Redesigning a minibinder against Brochothrix 8-oxo-dGTP diphosphatase

The target is 8-oxo-dGTP diphosphatase from Brochothrix.

Target sequence: MLPYTICFLKYKNQILLLNRMKAPWMGNWNGVGGKLEPNETPEACVLREVEEETGIVLEAVSARGEMHWTNFGEANSGMYVYTAELTERPFQTPIATAEGILDFKPLDWILAEANTGVVNNLKPLFESVFTAEPDSRYLAAYEGNKLVQFCKKN

Starting binder: MTLKELFEEIYQFFKENPEVAKKQGLGEEELNAARLNMQYWLKEVEKDPSLEDEYIEYLKEFLEEFKKYQ

Structure prediction before any mutation:
């Protein structure tokens, strides 16, 4: 059982990201999500965390597998990865929340070579995540906070 | 240096360096939202002052990362 979930909410070609002014990844844009509670399923966790962090009540999410990381912090860990398609823009962004700053970011900005604002595993993850099967597995290997290898294992 | 002073230094840095701000996704609207968000941090430090040095160290590292590319 992995301890975390993450969700990328997509409206047209924009992704709702959260900039948490808290470690790890302070000052960088990442997906919404968080830690599973005891006896909570990954899907229940991701729906709860999306509502808590954004106010958006999702009826469904698409499971996109798991990302596992090594040498990042004290222990190897990972997260369950989800996406959701939004049919309408739920609110104007950027907005300040207790969790951080929510903002819709264009995919072309996220994927730009010069981008230094997104968490460093997002660019390689986004190569396939929006079409990934539920049994997909990604590996992110680190040296400190530097991503040294990223691959999709299946 | 206080946490509030460091927040203001970061805000001014990105205002004065718009190409760095663009790469970070921190344009004027995002920076204004960040100032509002940072009030939550200041309130947490008021409740637990031992957090201030940790937060200052994180924000200093954040700011120094981008000063290298001026």
């Amino acid at each position: 059982m992995l301890p975390y979930t993450i969700c990328f909410l997509k409206y047209k070609n924009q992704i709702l990201l959260l900039n948490r002014m808290k470690a790890p990844w302070m000052g960088n844009w990442n997906g919404v999500g968080g830690k599973l509670e005891p006896n909570e399923t990954p899907e229940a966790c991701v729906l709860r965390e999306v509502e808590e962090e954004t106010g958006i009540v999702l009826e469904a999410v698409s499971a996109r597998g798991e990302m596992h990381w090594t040498n990042f912090g004290e222990a190897n860990s990972g997260m369950y990865v989800y996406t959701a398609e939004l049919t309408e823009r739920p609110f104007q962004t950027p907005i300040a929340t207790a969790e951080g700053i929510l903002d819709f970011k264009p995919l072309d900005w996220i994927l730009a070579e010069a981008n230094t604002g997104v968490v460093n595993n997002l660019k390689p993850l986004f190569e396939s995540v929006f079409t990934a099967e539920p049994d997909s597995r990604y590996l992110a290997a680190y040296e400190g906070n530097k991503l040294v290898q990223f691959c999709k294992k299946n | 240096m206080t946490l509030k002073e460091l927040f203001e230094e970061i805000y001014q840095f990105f205002k004065e360096n718009p190409e760095v701000a663009k790469k970070q996704g921190l344009g004027e609207e995002e920076l204004n939202a960040a100032r509002l968000n940072m009030q939550y941090w200041l309130k947490e430090v008021e409740k637990d002052p031992s957090l201030e040095d940790e937060y200052i160290e994180y924000l200093k590292e954040f700011l120094e990362e981008f000063k290298k590319y001026q």

All structures and outcomes here are computed predictions, not laboratory measurements.

1. Problem: What follows from the binder replacements K23R, L26F, N37Q and F62Y? K23 makes backbone hydrogen bonds with target T116 and G117, and L26 grazes target N19 and W29. N37 bonds to the target's T97 backbone and touches G100, while F62 rests against target G27. Solution: The modelled interface improves, and this variant becomes the incumbent. R23 keeps the backbone bonds and reaches target A114, F26 settles against target W29, and Q37 trades its bond for contact with target I101. Y62 adds a hydrogen bond to the target's G27 backbone. Aromatic packing and the new hydroxyl plausibly help, but no replacement is isolated.

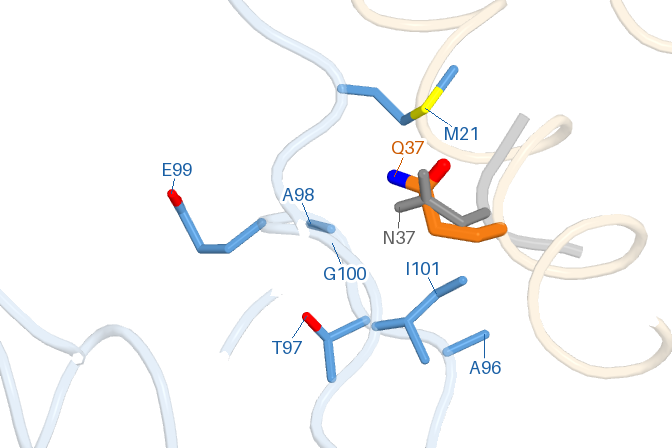
N37Q beside target M21 and A96 to I101, with the old side chain gray, the new one orange and target residues blue. Only one of the repeated predictions is pictured each time, with dashes for its possible hydrogen bonds; the text follows the consensus of the predictions, so the two can differ.

2. Problem: How does the incumbent respond to Q24E, E29W and A34T? Q24 hydrogen-bonds to target W29 and T116, E29 lies against target P94, and A34 skims target I101. Solution: The modelled interface deteriorates sharply. W29 and T34 of the binder touch what their predecessors did, but E24 loses the bond to the target's T116 backbone, and R23 loses its backbone bonds. Glutamate cannot donate a side-chain hydrogen bond, which may unsettle this region, although the other replacements could contribute.

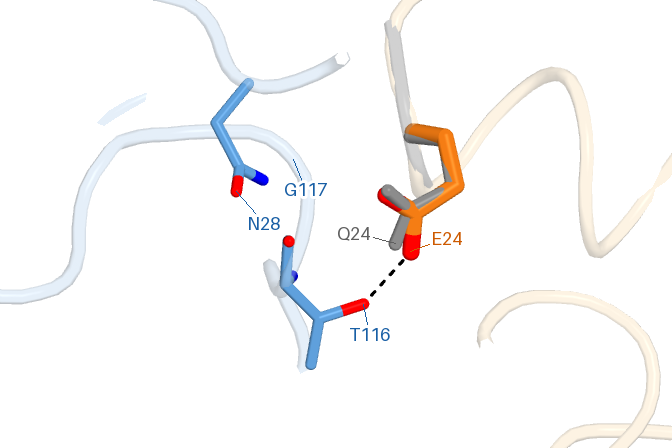
Q24E with target N28, T116 and G117.

3. Problem: Y69, near the binder's end, only brushes target T116. What does Y69N do? Solution: The modelled interface is essentially unchanged, so the incumbent stays. N69 finds no lasting partner, suggesting that the ring contributes little here.

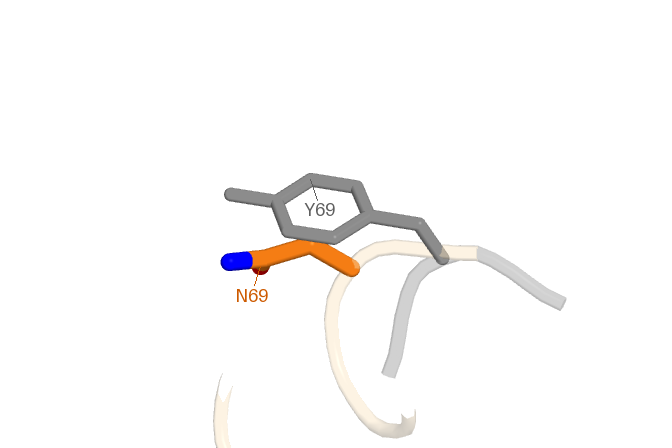
Y69N, with the old binder overlaid on the new pose and no target residue near enough to draw.

4. Problem: Binder L59 sits against target M21 and M26. What happens with L59K? Solution: The modelled interface holds level, and the replacement is not kept. K59 retains target M26, probably through the hydrocarbon part of its side chain. Binder Y40 and E44 now touch target M21, perhaps making up for the lost contact.

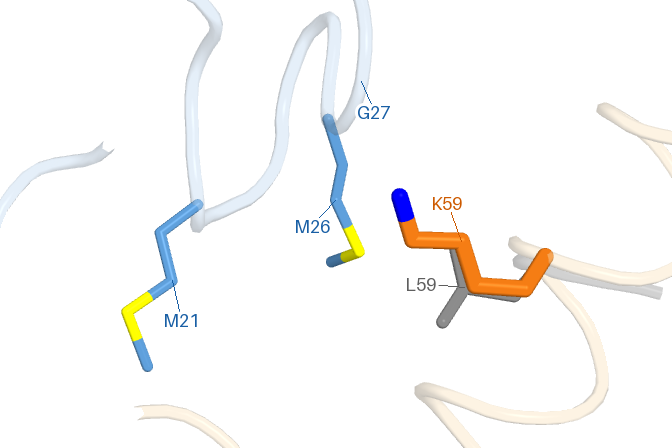
L59K with target M21, M26 and G27.

5. Problem: Binder L36 makes glancing contact with target A96. What is the effect of L36F? Solution: There is no appreciable change in the modelled interface, and the incumbent remains. F36 meets target A96 just as lightly, so the ring apparently has no pocket to fill.

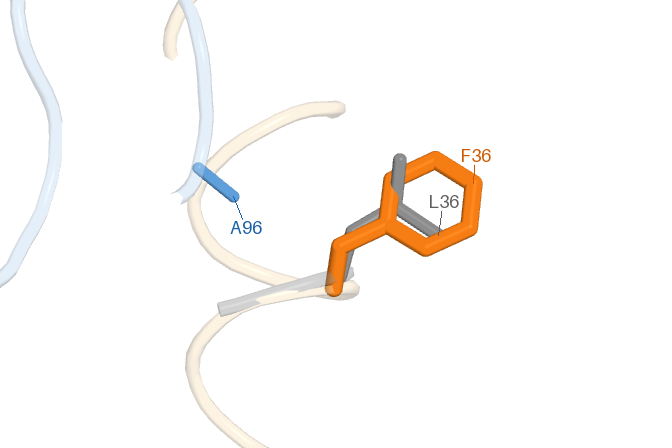
L36F beside target A96.

6. Problem: How do R23F, G25A and Q37V fare together? R23 touches target A114 and bonds to the T116 and G117 backbone. The G25 backbone bonds to target K105, and Q37 lies against target G100 and I101. Solution: The modelled interface deteriorates greatly. F23 loses target A114 and G117, A25 touches target W109 but loses the K105 bond, and V37 meets target M21, A96 and G100. The binder's loop may need glycine's conformational freedom, though the replacements cannot be judged separately.

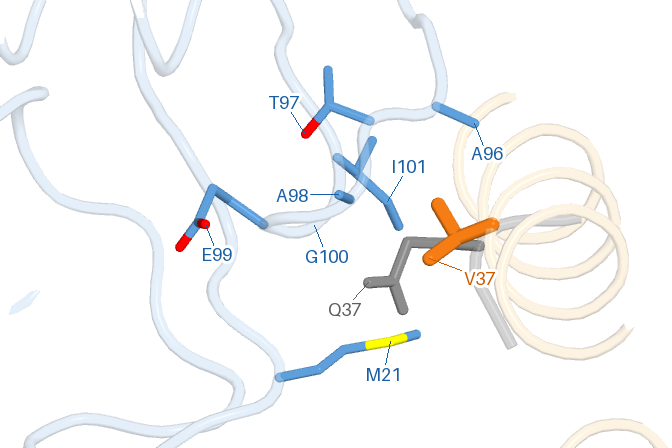
Q37V with target M21 and A96 to I101.

7. Problem: Binder Q37 contacts target G100 and I101, and W41 contacts target M21. Y58 both touches and hydrogen-bonds to target W25 and M26. What comes of Q37N, W41L and Y58N? Solution: A large deterioration of the modelled interface results, and the pose shifts. N37 now bonds to the backbone of target G27 and G117, L41 meets target N19, W29 and I101, and N58 loses its hold. The salt bridge from binder E30 to target K105 also breaks. Removing two aromatic rings probably takes away packing that positions the helices.

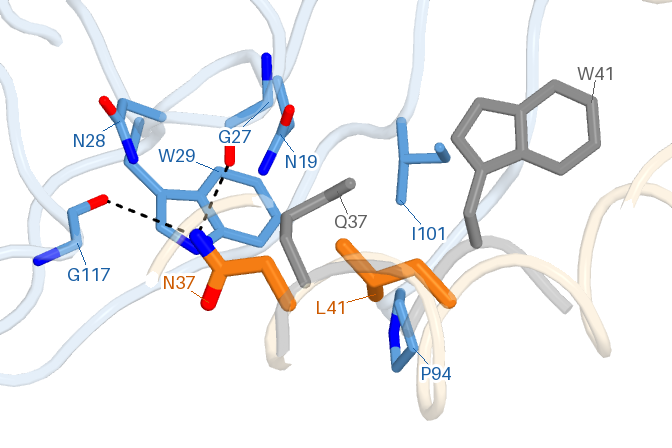
Q37N and W41L with target N19, G27, N28, W29, P94, I101 and G117, the old binder overlaid on the new pose.

8. Problem: Binder E30 touches target W29, P94 and D103, forming a salt bridge with K105 while sitting near D103's like charge. What does E30Y do? Solution: This single replacement makes the modelled interface deteriorate severely. Y30 contacts target W29 and I101, but the salt bridge is gone, as is the backbone bond from binder K22 to target W109. Pairing with the lysine seems to outweigh any repulsion from the aspartate, and tyrosine's bulk may add to the cost.

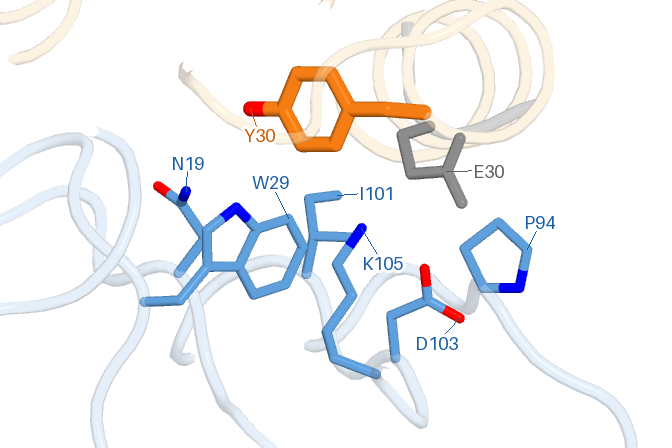
E30Y with target N19, W29, P94, I101, D103 and K105.

9. Problem: What is the result of K22Y, Q24N, A33W and Y69S? The K22 backbone bonds to target W109, and Q24 bonds to target W29 and T116. A33 nestles against target P94 and I101, while Y69 grazes target T116. Solution: The modelled interface deteriorates markedly. Y22 keeps its bond, the shorter N24 misses the target's T116 backbone, and S69 has no steady contact. W33 spreads over target P94 to A96 and I101, but binder Y40 loses target T97 and A98. The tryptophan may wedge its helix away, one of several possible causes.

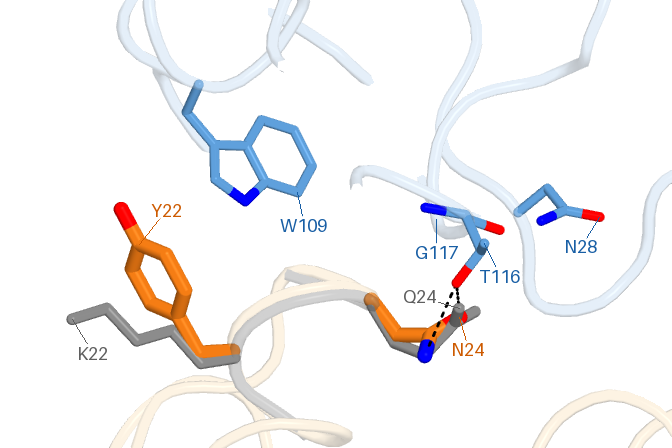
Q24N and K22Y with target N28, W109, T116 and G117.

10. Problem: Binder G25 bonds to target K105, F26 leans on target W29, L59 touches target M21 and M26, and Y69 skims target T116. Where do G25A, F26Y, L59A and Y69F lead? Solution: The modelled interface deteriorates heavily. A25, A59 and F69 have no stable partners, and Y26 merely brushes target G27. As in variant 6, alanine at 25 accompanies loss of the K105 bond, again suggesting a loop that prefers glycine, without isolating it.

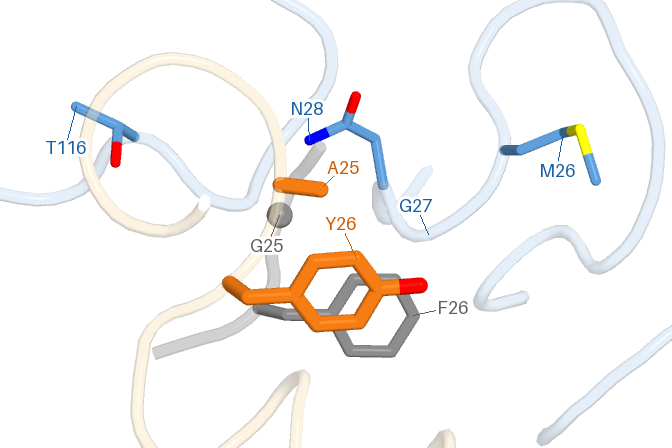
F26Y and G25A with target M26, G27, N28 and T116, the old binder overlaid on the new pose.

11. Problem: Binder E44 has no consistent contact with the target. How does E44T fare? Solution: The modelled interface stays much the same, as T44 also remains unengaged. The position seems peripheral, and the incumbent is retained.

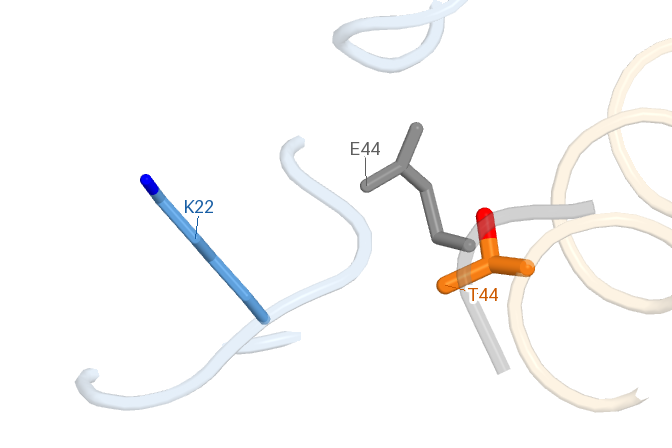
E44T near target K22.

12. Problem: What follows from E30V, Q37D, Y40T and Y55Q? E30 pairs with target K105, Q37 touches target G100 and I101, Y40 covers target A96 to A98, and Y55 meets target M26. Solution: The modelled interface deteriorates. V30 contacts target W29, P94 and I101 but cannot form the salt bridge. D37 touches only target A96, and T40 loses contact. Q55 keeps target M26 and bonds to the M21 backbone, which apparently does not offset the lost charge pair and packing.

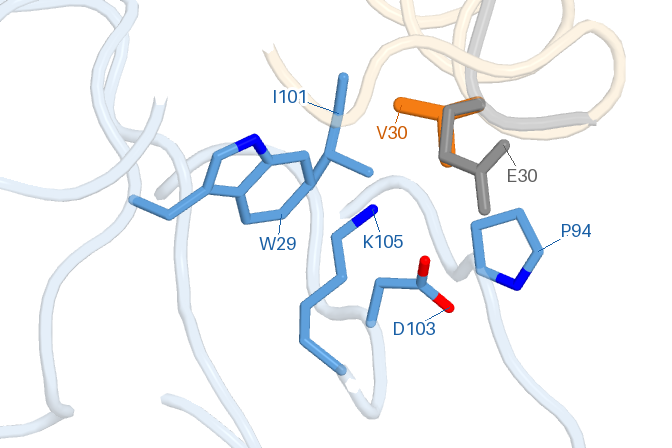
E30V with target W29, P94, I101, D103 and K105.

13. Problem: Binder K22 bonds to target W109, E30 pairs with target K105, Y40 lies along target A96 to A98, and L59 meets target M21 and M26. What do K22L, E30I, Y40F and L59A do? Solution: The modelled interface deteriorates steeply. F40 preserves its contacts, but L22 only grazes target W109 and A59 disengages. I30 touches target W29, P94 and I101 without a salt bridge, a likely contributor given variants 8 and 12.

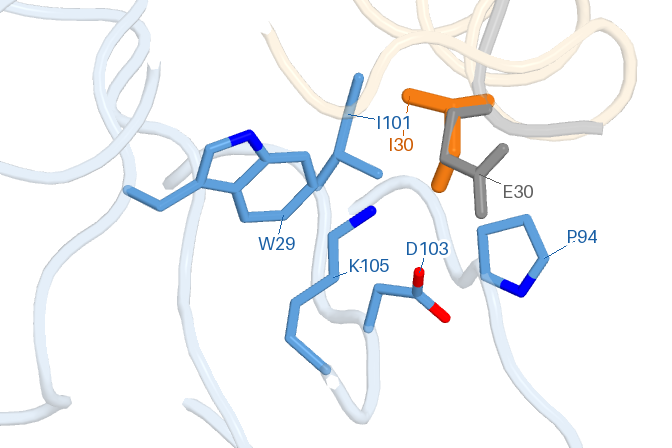
E30I with target W29, P94, I101, D103 and K105.

14. Problem: Binder F66 lightly touches target T116. What is the effect of F66Q? Solution: The modelled interface improves, and Q66 enters the incumbent. It has no steady target contact itself. Binder Y40 gains target M21 and Y58 gains target A23, while Q24 loses a bond to target T116 and L59 loses target M21. These contacts do not clearly explain the gain.

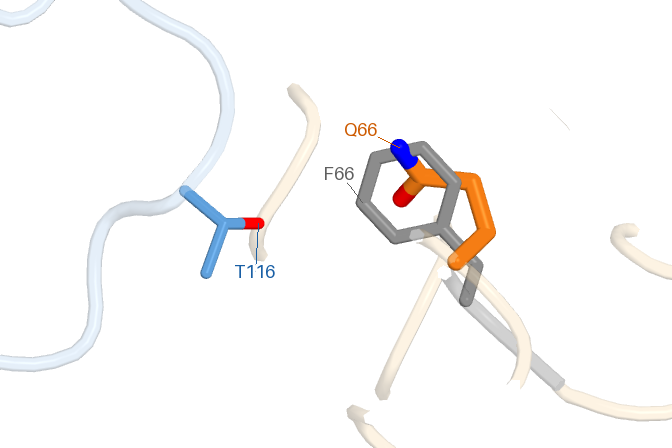
F66Q near target T116.

15. Problem: How do Q24R, Y40I and E65I perform? Q24 bonds to target W29 and T116, Y40 touches target M21, T97 and A98, and E65 has no regular partner. Solution: The modelled interface improves, and all three are carried forward. R24 keeps the W29 bond and hydrogen-bonds to the backbone of target G27 and T116. I40 covers target A96 to A98, I65 meets target M26, and binder W41 gains a bond to the target's A98 backbone. A long hydrogen-bond donor plausibly suits those backbone carbonyls, as isoleucine suits methionine, though individual contributions are unresolved.

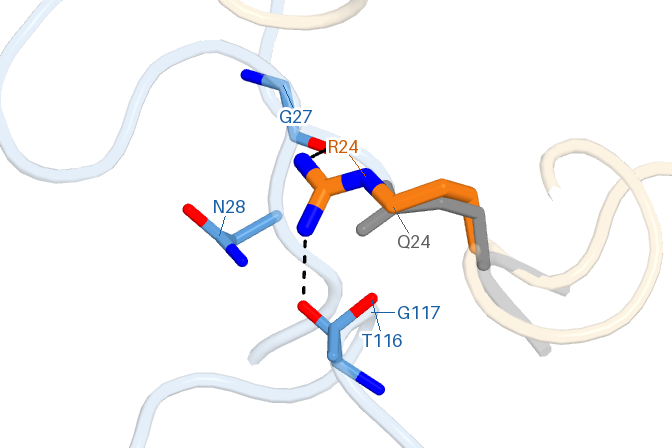
Q24R with target G27, N28, T116 and G117.

16. Problem: The backbone of binder K22 bonds to target W109, that of R23 bonds to target T116 and G117, and Y69 now rests against T116. What happens with K22V, R23N and Y69L? Solution: The modelled interface deteriorates substantially, so the incumbent stands. V22 and N23 keep the backbone bonds, and N23 touches target A114, but L69 disengages. Binder R24 loses target G117, Q37 loses target M21, and Y62 loses a bond to target N19. Valine and asparagine favor helices less than the residues they replace and may disturb this helix end, but the cause is uncertain.

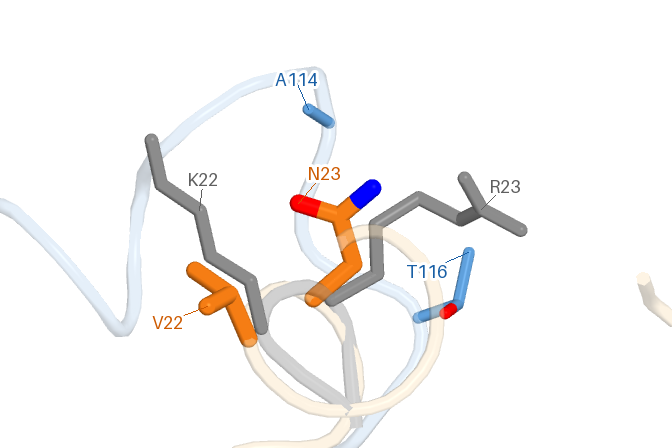
R23N and K22V with target A114 and T116.

The best design is variant 15, whose modelled interface is confidently predicted and far better than the starting one. It carries K23R, Q24R, L26F, N37Q, Y40I, F62Y, E65I and F66Q.

Final binder: MTLKELFEEIYQFFKENPEVAKRRGFGEEELNAARLQMQIWLKEVEKDPSLEDEYIEYLKEYLEIQKKYQ

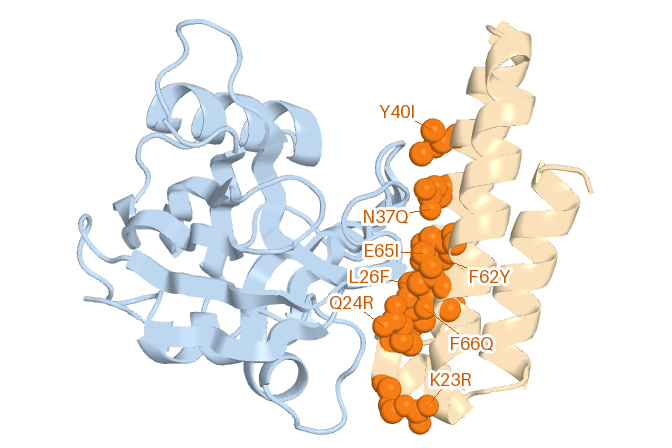
The final complex, with the target pale blue, the binder pale orange and side chains that differ from the start as orange spheres.

What does this target want from a binder? The predictions favor glutamate at binder position 30, paired with target K105. They also favor a K22, R23, R24, G25 segment whose backbone bonds to target W109, T116, G117, W29 and K105, with the R24 side chain donating further bonds and F26 against target W29. Along the target's P94 to I101 stretch, they favor a small residue at 33, glutamine at 37 and a hydrophobic side chain at 40. Around target M21 and M26, they favor aromatic W41, Y58 and Y62, joined by nonpolar I65. Polar glutamine is preferred to phenylalanine at 66, while 36, 44, 59 and 69 each tolerate the single replacement tested.

The clearest change to avoid is losing glutamate at 30. The predictions also disfavor alanine at 25, glutamate or asparagine at 24, tryptophan at 33, hydrophobic replacements at 22 and shrinking the rings at 41 and 58, although these appear only in combined variants.